A tryptophan on a β-strand was the landmark of this site on the DUF4926 domain-containing protein from Pseudomonadota. The site also took in a helical patch of methionine and phenylalanine, bordered by aspartates.

Target sequence: MNAHPATVDRHGNAVQLGDRVRILAVSPDPDMDEDDLDMFNDMIGSTCEVERIDDEGAAWVAIWWNGFDGPLLTTVGLAPGQMEKAAA

Starting nanobody (VHH): EVQLVESGGGVVQPGRSLRLSCAASGFTFSDYAMHWVRQAPGKGLEWIGNINKGRIINYNPSLKSLVTISRDDSTNTLYLQMNSLRAEDTAIYYCARNARKGLAFGANGELLDYWGKGTLVTVSS

Predicted complex (target, then binder):
């Protein structure tokens, strides 16, 4: 339906496909164990390219991990308050 | 009783798309990471990916261009969208529940405690 989806970062700056955003927060689940929190904390501060914006206004980014059994691809949907548009 | 029931399999032509569903019951679906795993004829299990709460989805990188995982917690349903299917995508596709609550970043080190019976996808011209 939407041919040109867009959202905003925590400061109200427009965020579109291909923009780079910095991950400011990941909403921790109260059920998270210590290892999960460490994984989340490693994501905070990363600058990633927006690959998709969904109908709820979340900007989705991809993160490559060097896992024990090889690379892993994680995608994370960031709400406006969870991201900050990075300088180009 | 925990139940997972896959559906949506069948015979499709190469290049076509198919969406699989996994209906969950007997547990609080929204609390659990959910996984898709497939097994091609004569092969071992191949992990496709998982989806956590909080918009966090992990994929087997070799399959990233073929699949999209989503969930609808209001209907207790897990989905696997597959695009541009090839003959090598012929397999039984299983959904499985992560035994441990919380975030799972892959299948390594995770126990998948309940599995569906699978749905067969055959990609054939």
């Amino acid at each position: 339906m939407n041919a040109h989806p867009a959202t905003v970062d925590r400061h109200g700056n427009a965020v579109q496909l291909g923009d780079r955003v910095r991950i400011l927060a990941v909403s921790p689940d109260p059920d998270m164990d210590e290892d999960d929190l460490d994984m989340f904390n490693d994501m905070i501060g990363s600058t990633c390219e927006v690959e998709r914006i969904d109908d709820e206004g979340a900007a989705w980014v991809a993160i490559w991990w060097n896992g024990f059994d090889g690379p892993l691809l994680t995608t994370v949907g960031l709400a406006p308050g969870q991201m900050e548009k990075a300088a180009a | 009783e925990v139940q997972l029931v896959e559906s949506g399999g069948g015979v499709v032509q190469p290049g076509r798309s198919l969406r699989l569903s996994c209906a969950a019951s007997g547990f609080t679906f929204s609390d659990y990471a959910m996984h898709w795993v497939r097994q091609a004829p004569g092969k071992g299990l191949e992990w496709i990916g998982n989806i956590n709460k909080g918009r966090i989805i992990n994929y087997n990188p070799s399959l990233k261009s073929l699949v999209t995982i989503s969930r609808d917690d209001s209907t207790n349903t897990l989905y696997l969208q597959m695009n541009s299917l090839r003959a090598e995508d012929t397999a039984i596709y299983y959904c499985a529940r992560n035994a441990r609550k919380g975030l799972a970043f892959g299948a390594n080190g995770e126990l998948l405690d309940y599995w569906g019976k699978g749905t067969l996808v055959t990609v054939s011209s």

Numbering is sequential along each chain, with no antibody scheme applied. All structures and binding effects came from a model's assessment of the interface, and none was measured.

In the starting model, the nanobody's CDR2 paired backbone to backbone with the target strand from Leu73 to Gly77 and rested against that tryptophan, Trp60. CDR3 covered the helical patch. Each candidate was built on and compared with the best design at that point, called the reference.

## Candidate 1: Ile57Leu

Ile57Leu in CDR2 left predicted affinity about level. The isoleucine had leaned on target Trp60 while its backbone hydrogen-bonded to target Thr75. The variant could not be placed reliably, but leucine, equal in size and similarly hydrophobic, plausibly filled the same role. The starting design remained the reference.

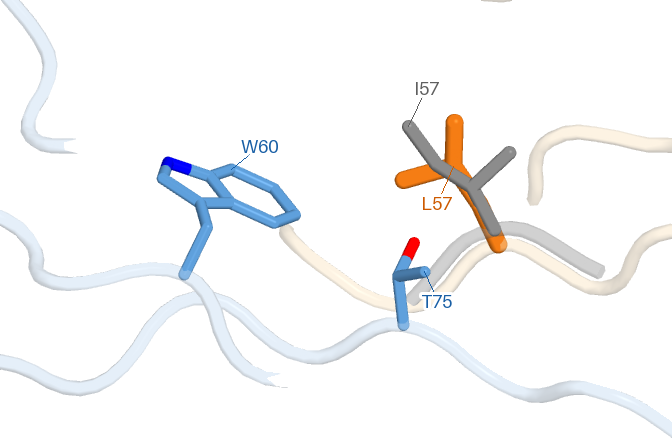
Ile57Leu beside target Trp60 and Thr75, with the old side chain gray, the new one orange and target residues blue. Each close-up shows one of several predicted models, with close polar atoms joined by dashes; the description keeps to bonds found in a majority of the models.

## Candidate 2: Arg55Leu and Ile57Gln

The CDR2 pair Arg55Leu and Ile57Gln underperformed in silico. Binder Arg55 had formed a salt bridge with target Glu56, lain against Ala58, Trp60 and Gly77, and shared a backbone hydrogen bond with Gly77. No dependable pose emerged, and either the lost charge or the more polar side chain at binder position 57 could have been responsible.

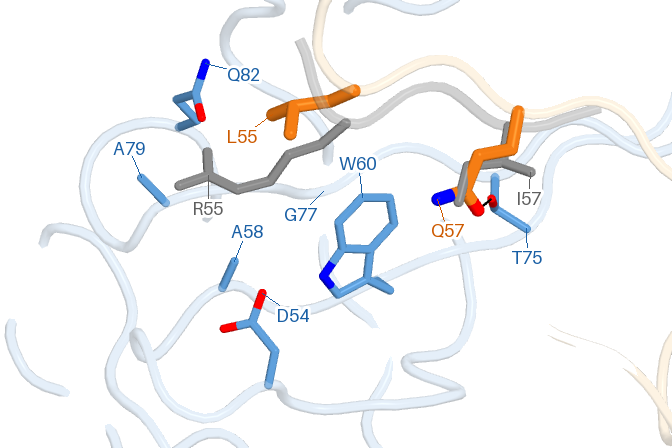
Arg55Leu and Ile57Gln among target residues including Ala58, Trp60, Thr75 and Gly77.

## Candidate 3: Arg55Phe

Predicted affinity fell with Arg55Phe alone. The new contacts were uncertain, but phenylalanine cannot pair with target Glu56 as arginine did, which suggested that hydrophobic bulk was no replacement for a long, charged side chain.

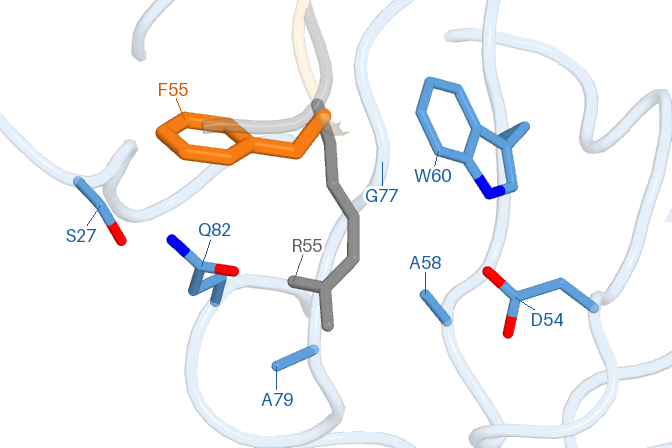
Arg55Phe with nearby target residues including Asp54, Ala58, Trp60 and Gly77.

## Candidate 4: Ile57Thr and Leu103Ser

Combining Ile57Thr with Leu103Ser lowered predicted affinity. In CDR3, Leu103 had nestled against target Met32, Asp36 and Phe40. Both substitutions put smaller, polar side chains at packing positions, so less hydrophobic surface was probably buried. The pose was unresolved, and their effects could not be separated.

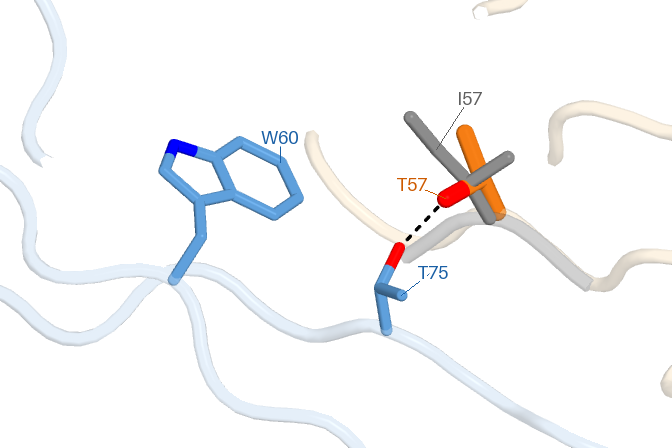
Ile57Thr next to target Trp60 and Thr75.

## Candidate 5: Arg100Asn

Arg100Asn in CDR3 made no appreciable difference in silico and was not kept. The arginine had formed a salt bridge with target Asp36, which neutral asparagine cannot do. That bridge apparently contributed little in this background, although no trustworthy pose was available to check.

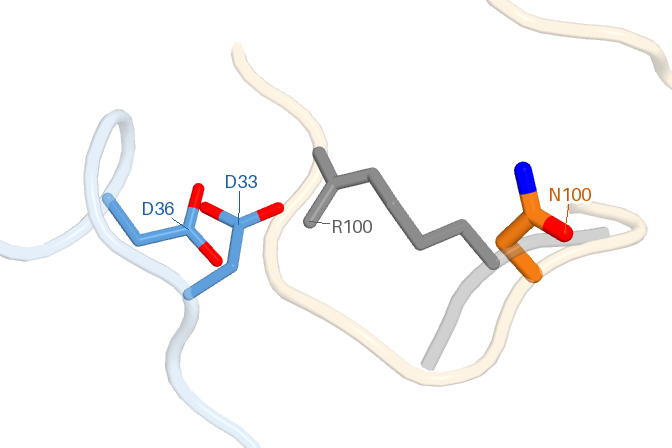
Arg100Asn near target Asp33 and Asp36.

## Candidate 6: Ile56Leu

With Ile56Leu, predicted affinity held steady, and the reference stayed the same. This CDR2 isoleucine had touched target Phe40 and Val76. Leucine's placement was unclear, but those nonpolar neighbors may have accepted either branching pattern.

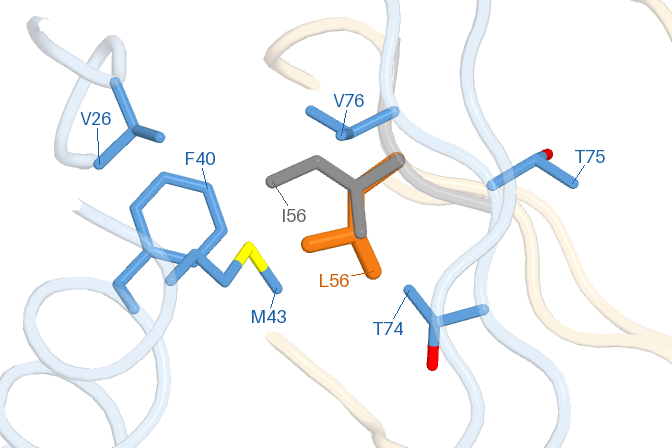
Ile56Leu amid target residues including Val26, Phe40, Met43 and Val76.

## Candidate 7: Ala107Pro and Gly109Leu

Together, Ala107Pro and Gly109Leu outperformed the reference in silico by a wide margin. Neither CDR3 position had made a stable target contact before. Afterwards, Pro107 only grazed target Asp69, and Leu109 still had no consistent partner.

Elsewhere, binder Arg100 gained a hydrogen bond to the backbone of target Asp31, and binder Phe105 settled against target Asp36, while binder Lys53 lost its packing against target Asp29. Adding proline and removing glycine both restrict a backbone, so the pair may have held CDR3 in a more suitable shape. Neither could be credited alone, and both were carried forward.

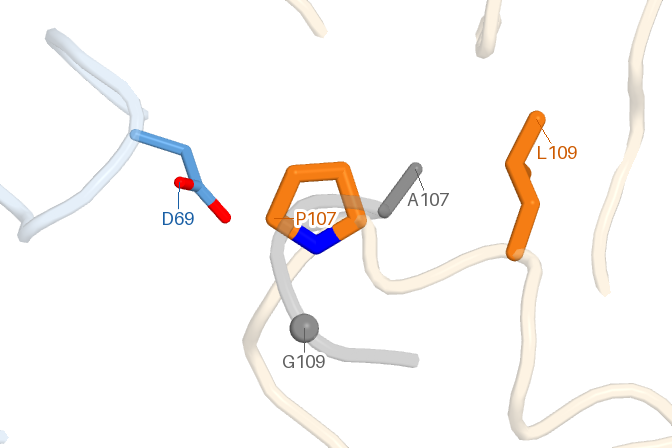
Ala107Pro and Gly109Leu, shown with target Asp69.

## Candidate 8: Arg55His

Arg55His sent predicted affinity far below that of the new reference. Histidine is shorter than arginine and mostly uncharged at neutral pH, so it probably could not both lie along target Trp60 and pair with Glu56. The model gave no firm placement for it.

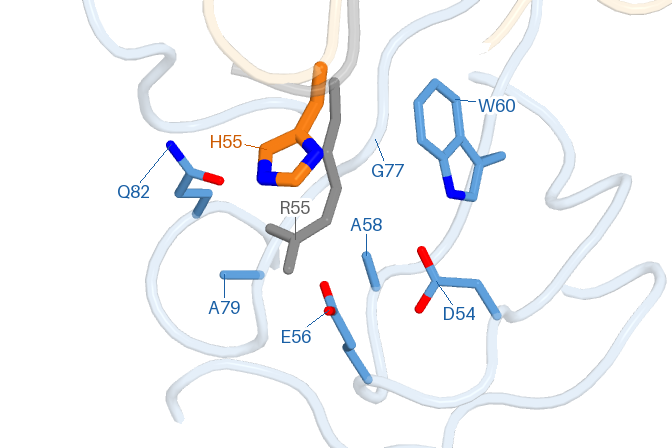
Arg55His with target residues including Glu56, Ala58, Trp60 and Gly77.

## Candidate 9: Ile57Thr

On its own, Ile57Thr underperformed heavily in silico. Threonine keeps isoleucine's β-branch but is smaller and carries a hydroxyl. Poorer coverage of target Trp60 was a reasonable inference, though the variant's pose remained uncertain.

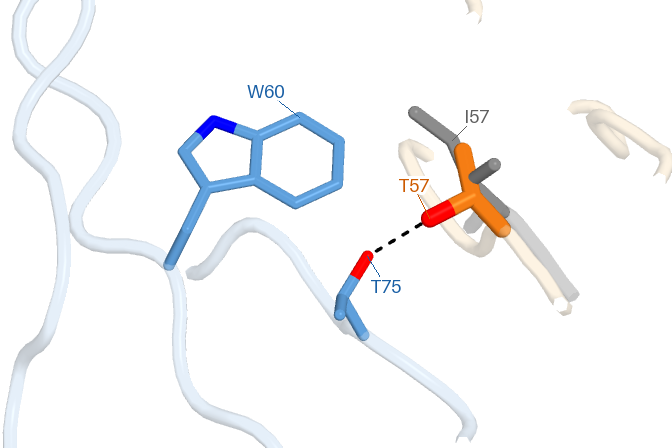
Ile57Thr alongside target Trp60 and Thr75.

## Candidate 10: Leu111Gly

Predicted affinity rose with Leu111Gly. Neither residue at this CDR3 position kept up any contact with the target, so the effect was presumably indirect. Binder Arg100 now packed against target Met32, and binder Phe105 gained a backbone hydrogen bond to target Asp36. Removing the side chain, or allowing glycine's wider range of backbone angles, may have let the loop seat better. This candidate became the reference.

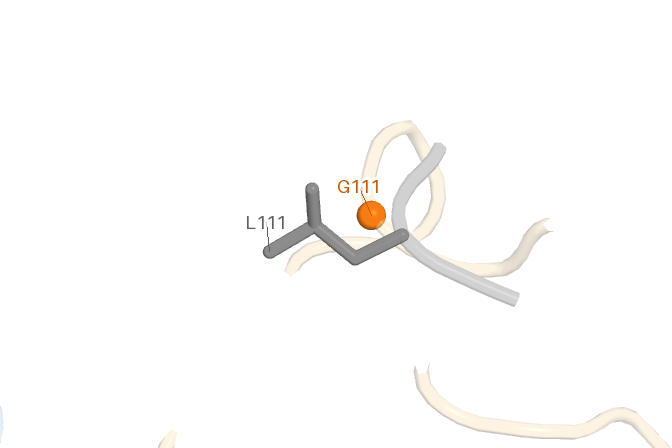
Leu111Gly, with no target residue near enough to be drawn.

## Candidate 11: Ile57Asn and Arg100Tyr

Pairing Ile57Asn with Arg100Tyr caused a steep fall in predicted affinity. Binder Asn57 still met target Trp60 and paired with the Thr75 backbone, but the additional hydrogen bond to Thr75 disappeared. Binder Tyr100 found no lasting partner, whereas arginine had engaged target Asp31, Met32 and Asp36.

The nanobody also shifted. Its Phe105 reached target Trp65, while its Asn58 stopped packing against target Thr74 and its Pro61 left target Pro71 and Leu72. These losses could not be assigned to either substitution alone.

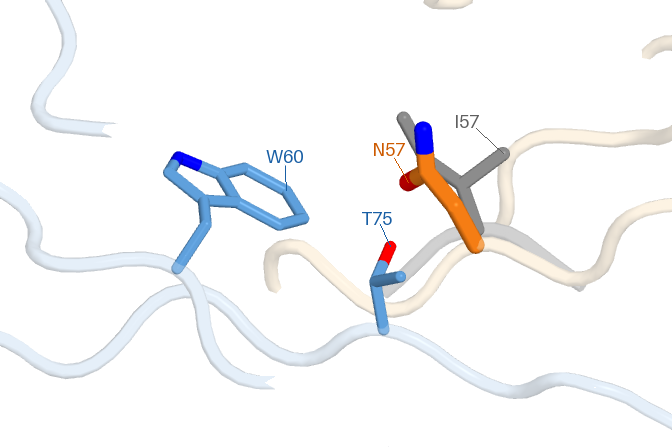
Ile57Asn beside target Trp60 and Thr75.

## Candidate 12: Ile57Val

The Ile57Val candidate greatly underperformed in silico. Valine preserved the packing against target Trp60 and the hydrogen bonds to Thr75, so the contacts did not explain the result. Being one carbon smaller, it may have filled the space less snugly.

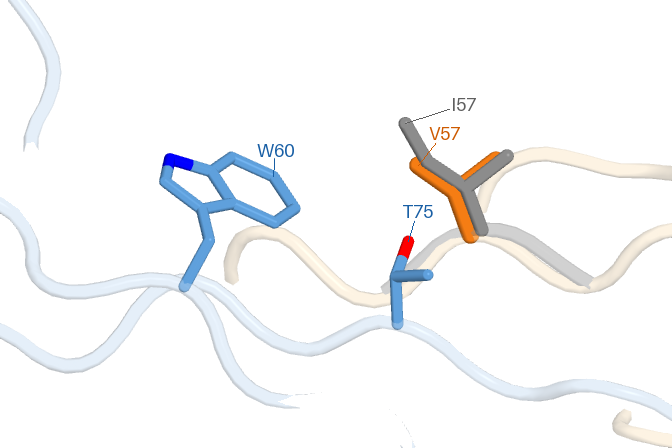
Ile57Val with target Trp60 and Thr75.

## Candidate 13: Ala104Lys

Ala104Lys in CDR3 outperformed the reference in silico. Alanine had merely brushed target Asp36, whereas lysine formed salt bridges with both Asp33 and Asp36. A flexible, positive side chain suited this acidic rim, and apparently outweighed the loss of binder Arg100's packing against target Asp31 and Met32. The lysine joined the reference.

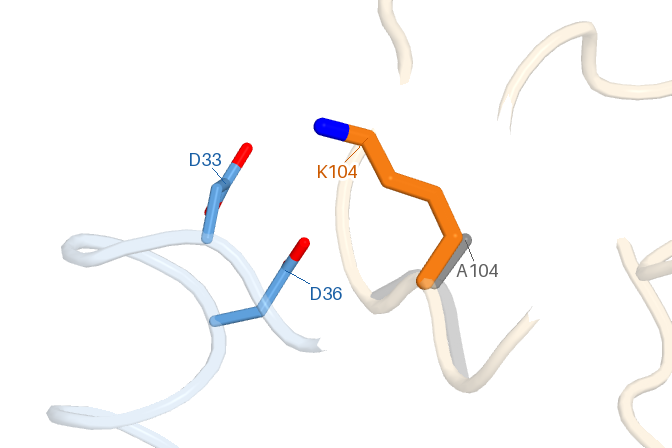
Ala104Lys near target Asp33 and Asp36.

## Candidate 14: Arg55Gly

Predicted affinity dropped sharply with Arg55Gly. No reliable complex was obtained, but glycine has no side chain to pair with target Glu56 or cover Ala58 and Trp60. It might also have loosened the CDR2 backbone.

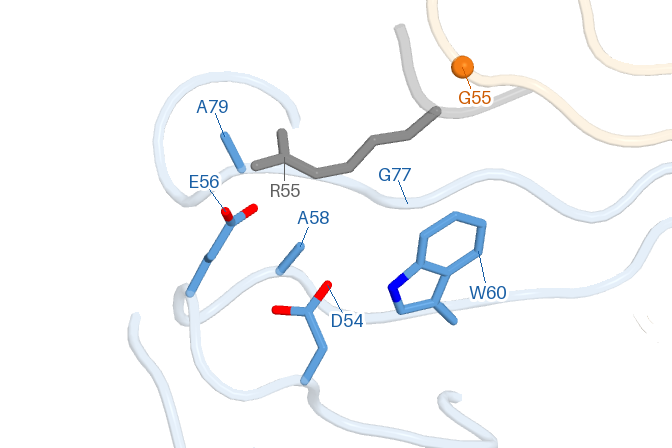
Arg55Gly laid onto the reference's pose, with target residues including Glu56, Ala58, Trp60 and Gly77.

## Candidate 15: Ile57Phe

Ile57Phe fell far short of the reference in silico. The ring contacted target Trp60 and backbone pairing with Thr75 survived, but the additional hydrogen bond to Thr75 was lost. Binder Tyr59 also came away from that threonine, although binder Pro107 packed more fully against target Asp69. Phenylalanine was probably too bulky for this spot.

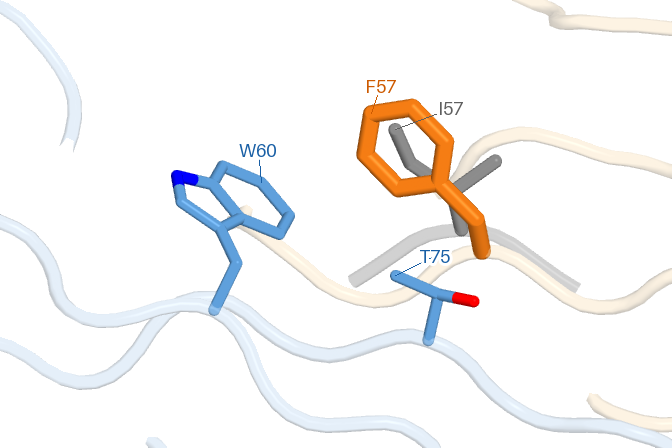
Ile57Phe next to target Trp60 and Thr75.

## Candidate 16: Arg55Ile and Pro107Leu

With Arg55Ile and Pro107Leu together, predicted affinity fell a long way. Binder Ile55 retained only the backbone hydrogen bond to target Gly77, giving up arginine's salt bridge and packing. Binder Leu107 skimmed target Asp69, where the reference's proline had lightly touched target Leu72. Binder Lys53 gained a salt bridge with target Asp29, and binder Ile56 traded target Val26 for Val76. The missing arginine seemed the likelier cause, given the other variants there, but losing proline may also have mattered.

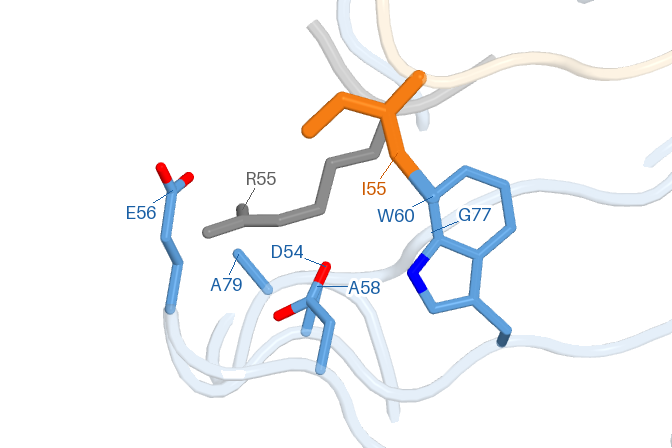
Arg55Ile among target residues including Glu56, Ala58, Trp60 and Gly77.

## The resulting design

Candidate 13 was the best overall, carrying Ala104Lys, Ala107Pro, Gly109Leu and Leu111Gly. It far outperformed the starting design in silico, and its interface was predicted with moderate confidence.

Final sequence: EVQLVESGGGVVQPGRSLRLSCAASGFTFSDYAMHWVRQAPGKGLEWIGNINKGRIINYNPSLKSLVTISRDDSTNTLYLQMNSLRAEDTAIYYCARNARKGLKFGPNLEGLDYWGKGTLVTVSS

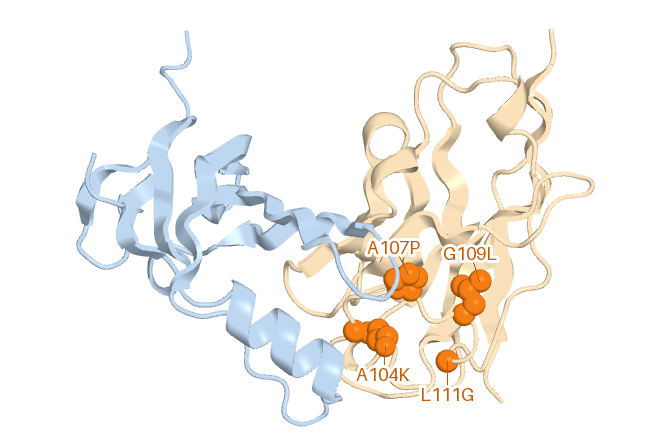
The whole final complex, with the target pale blue, the binder pale orange and side chains that differ from the start as orange spheres.

The predictions favored a CDR2 paired with the target strand through the backbones of binder Arg55, Ile57 and Tyr59, with framework Trp47, Pro61 and Lys64 packed around target Leu72 and Leu73. Binder position 55 did best with arginine, which offered both charge for target Glu56 and packing for Trp60. Position 57 preferred an aliphatic side chain of isoleucine's size. Leucine was tolerated there and at position 56, though it was tried only in the starting background.

In CDR3, the favored design placed Leu103 and Phe105 on the hydrophobic patch around target Phe40, and a positive Lys104 by target Asp33 and Asp36. Binder Arg100 also met this acidic rim, but its own importance was not established. The Pro107 and Leu109 pair, and then Gly111, helped with little or no direct contact, probably through loop shape.

The predictions argued against replacing binder Arg55, against smaller, polar or aromatic residues at position 57 and, more tentatively because they came only in pairs, against Ser103, Tyr100 and Leu107.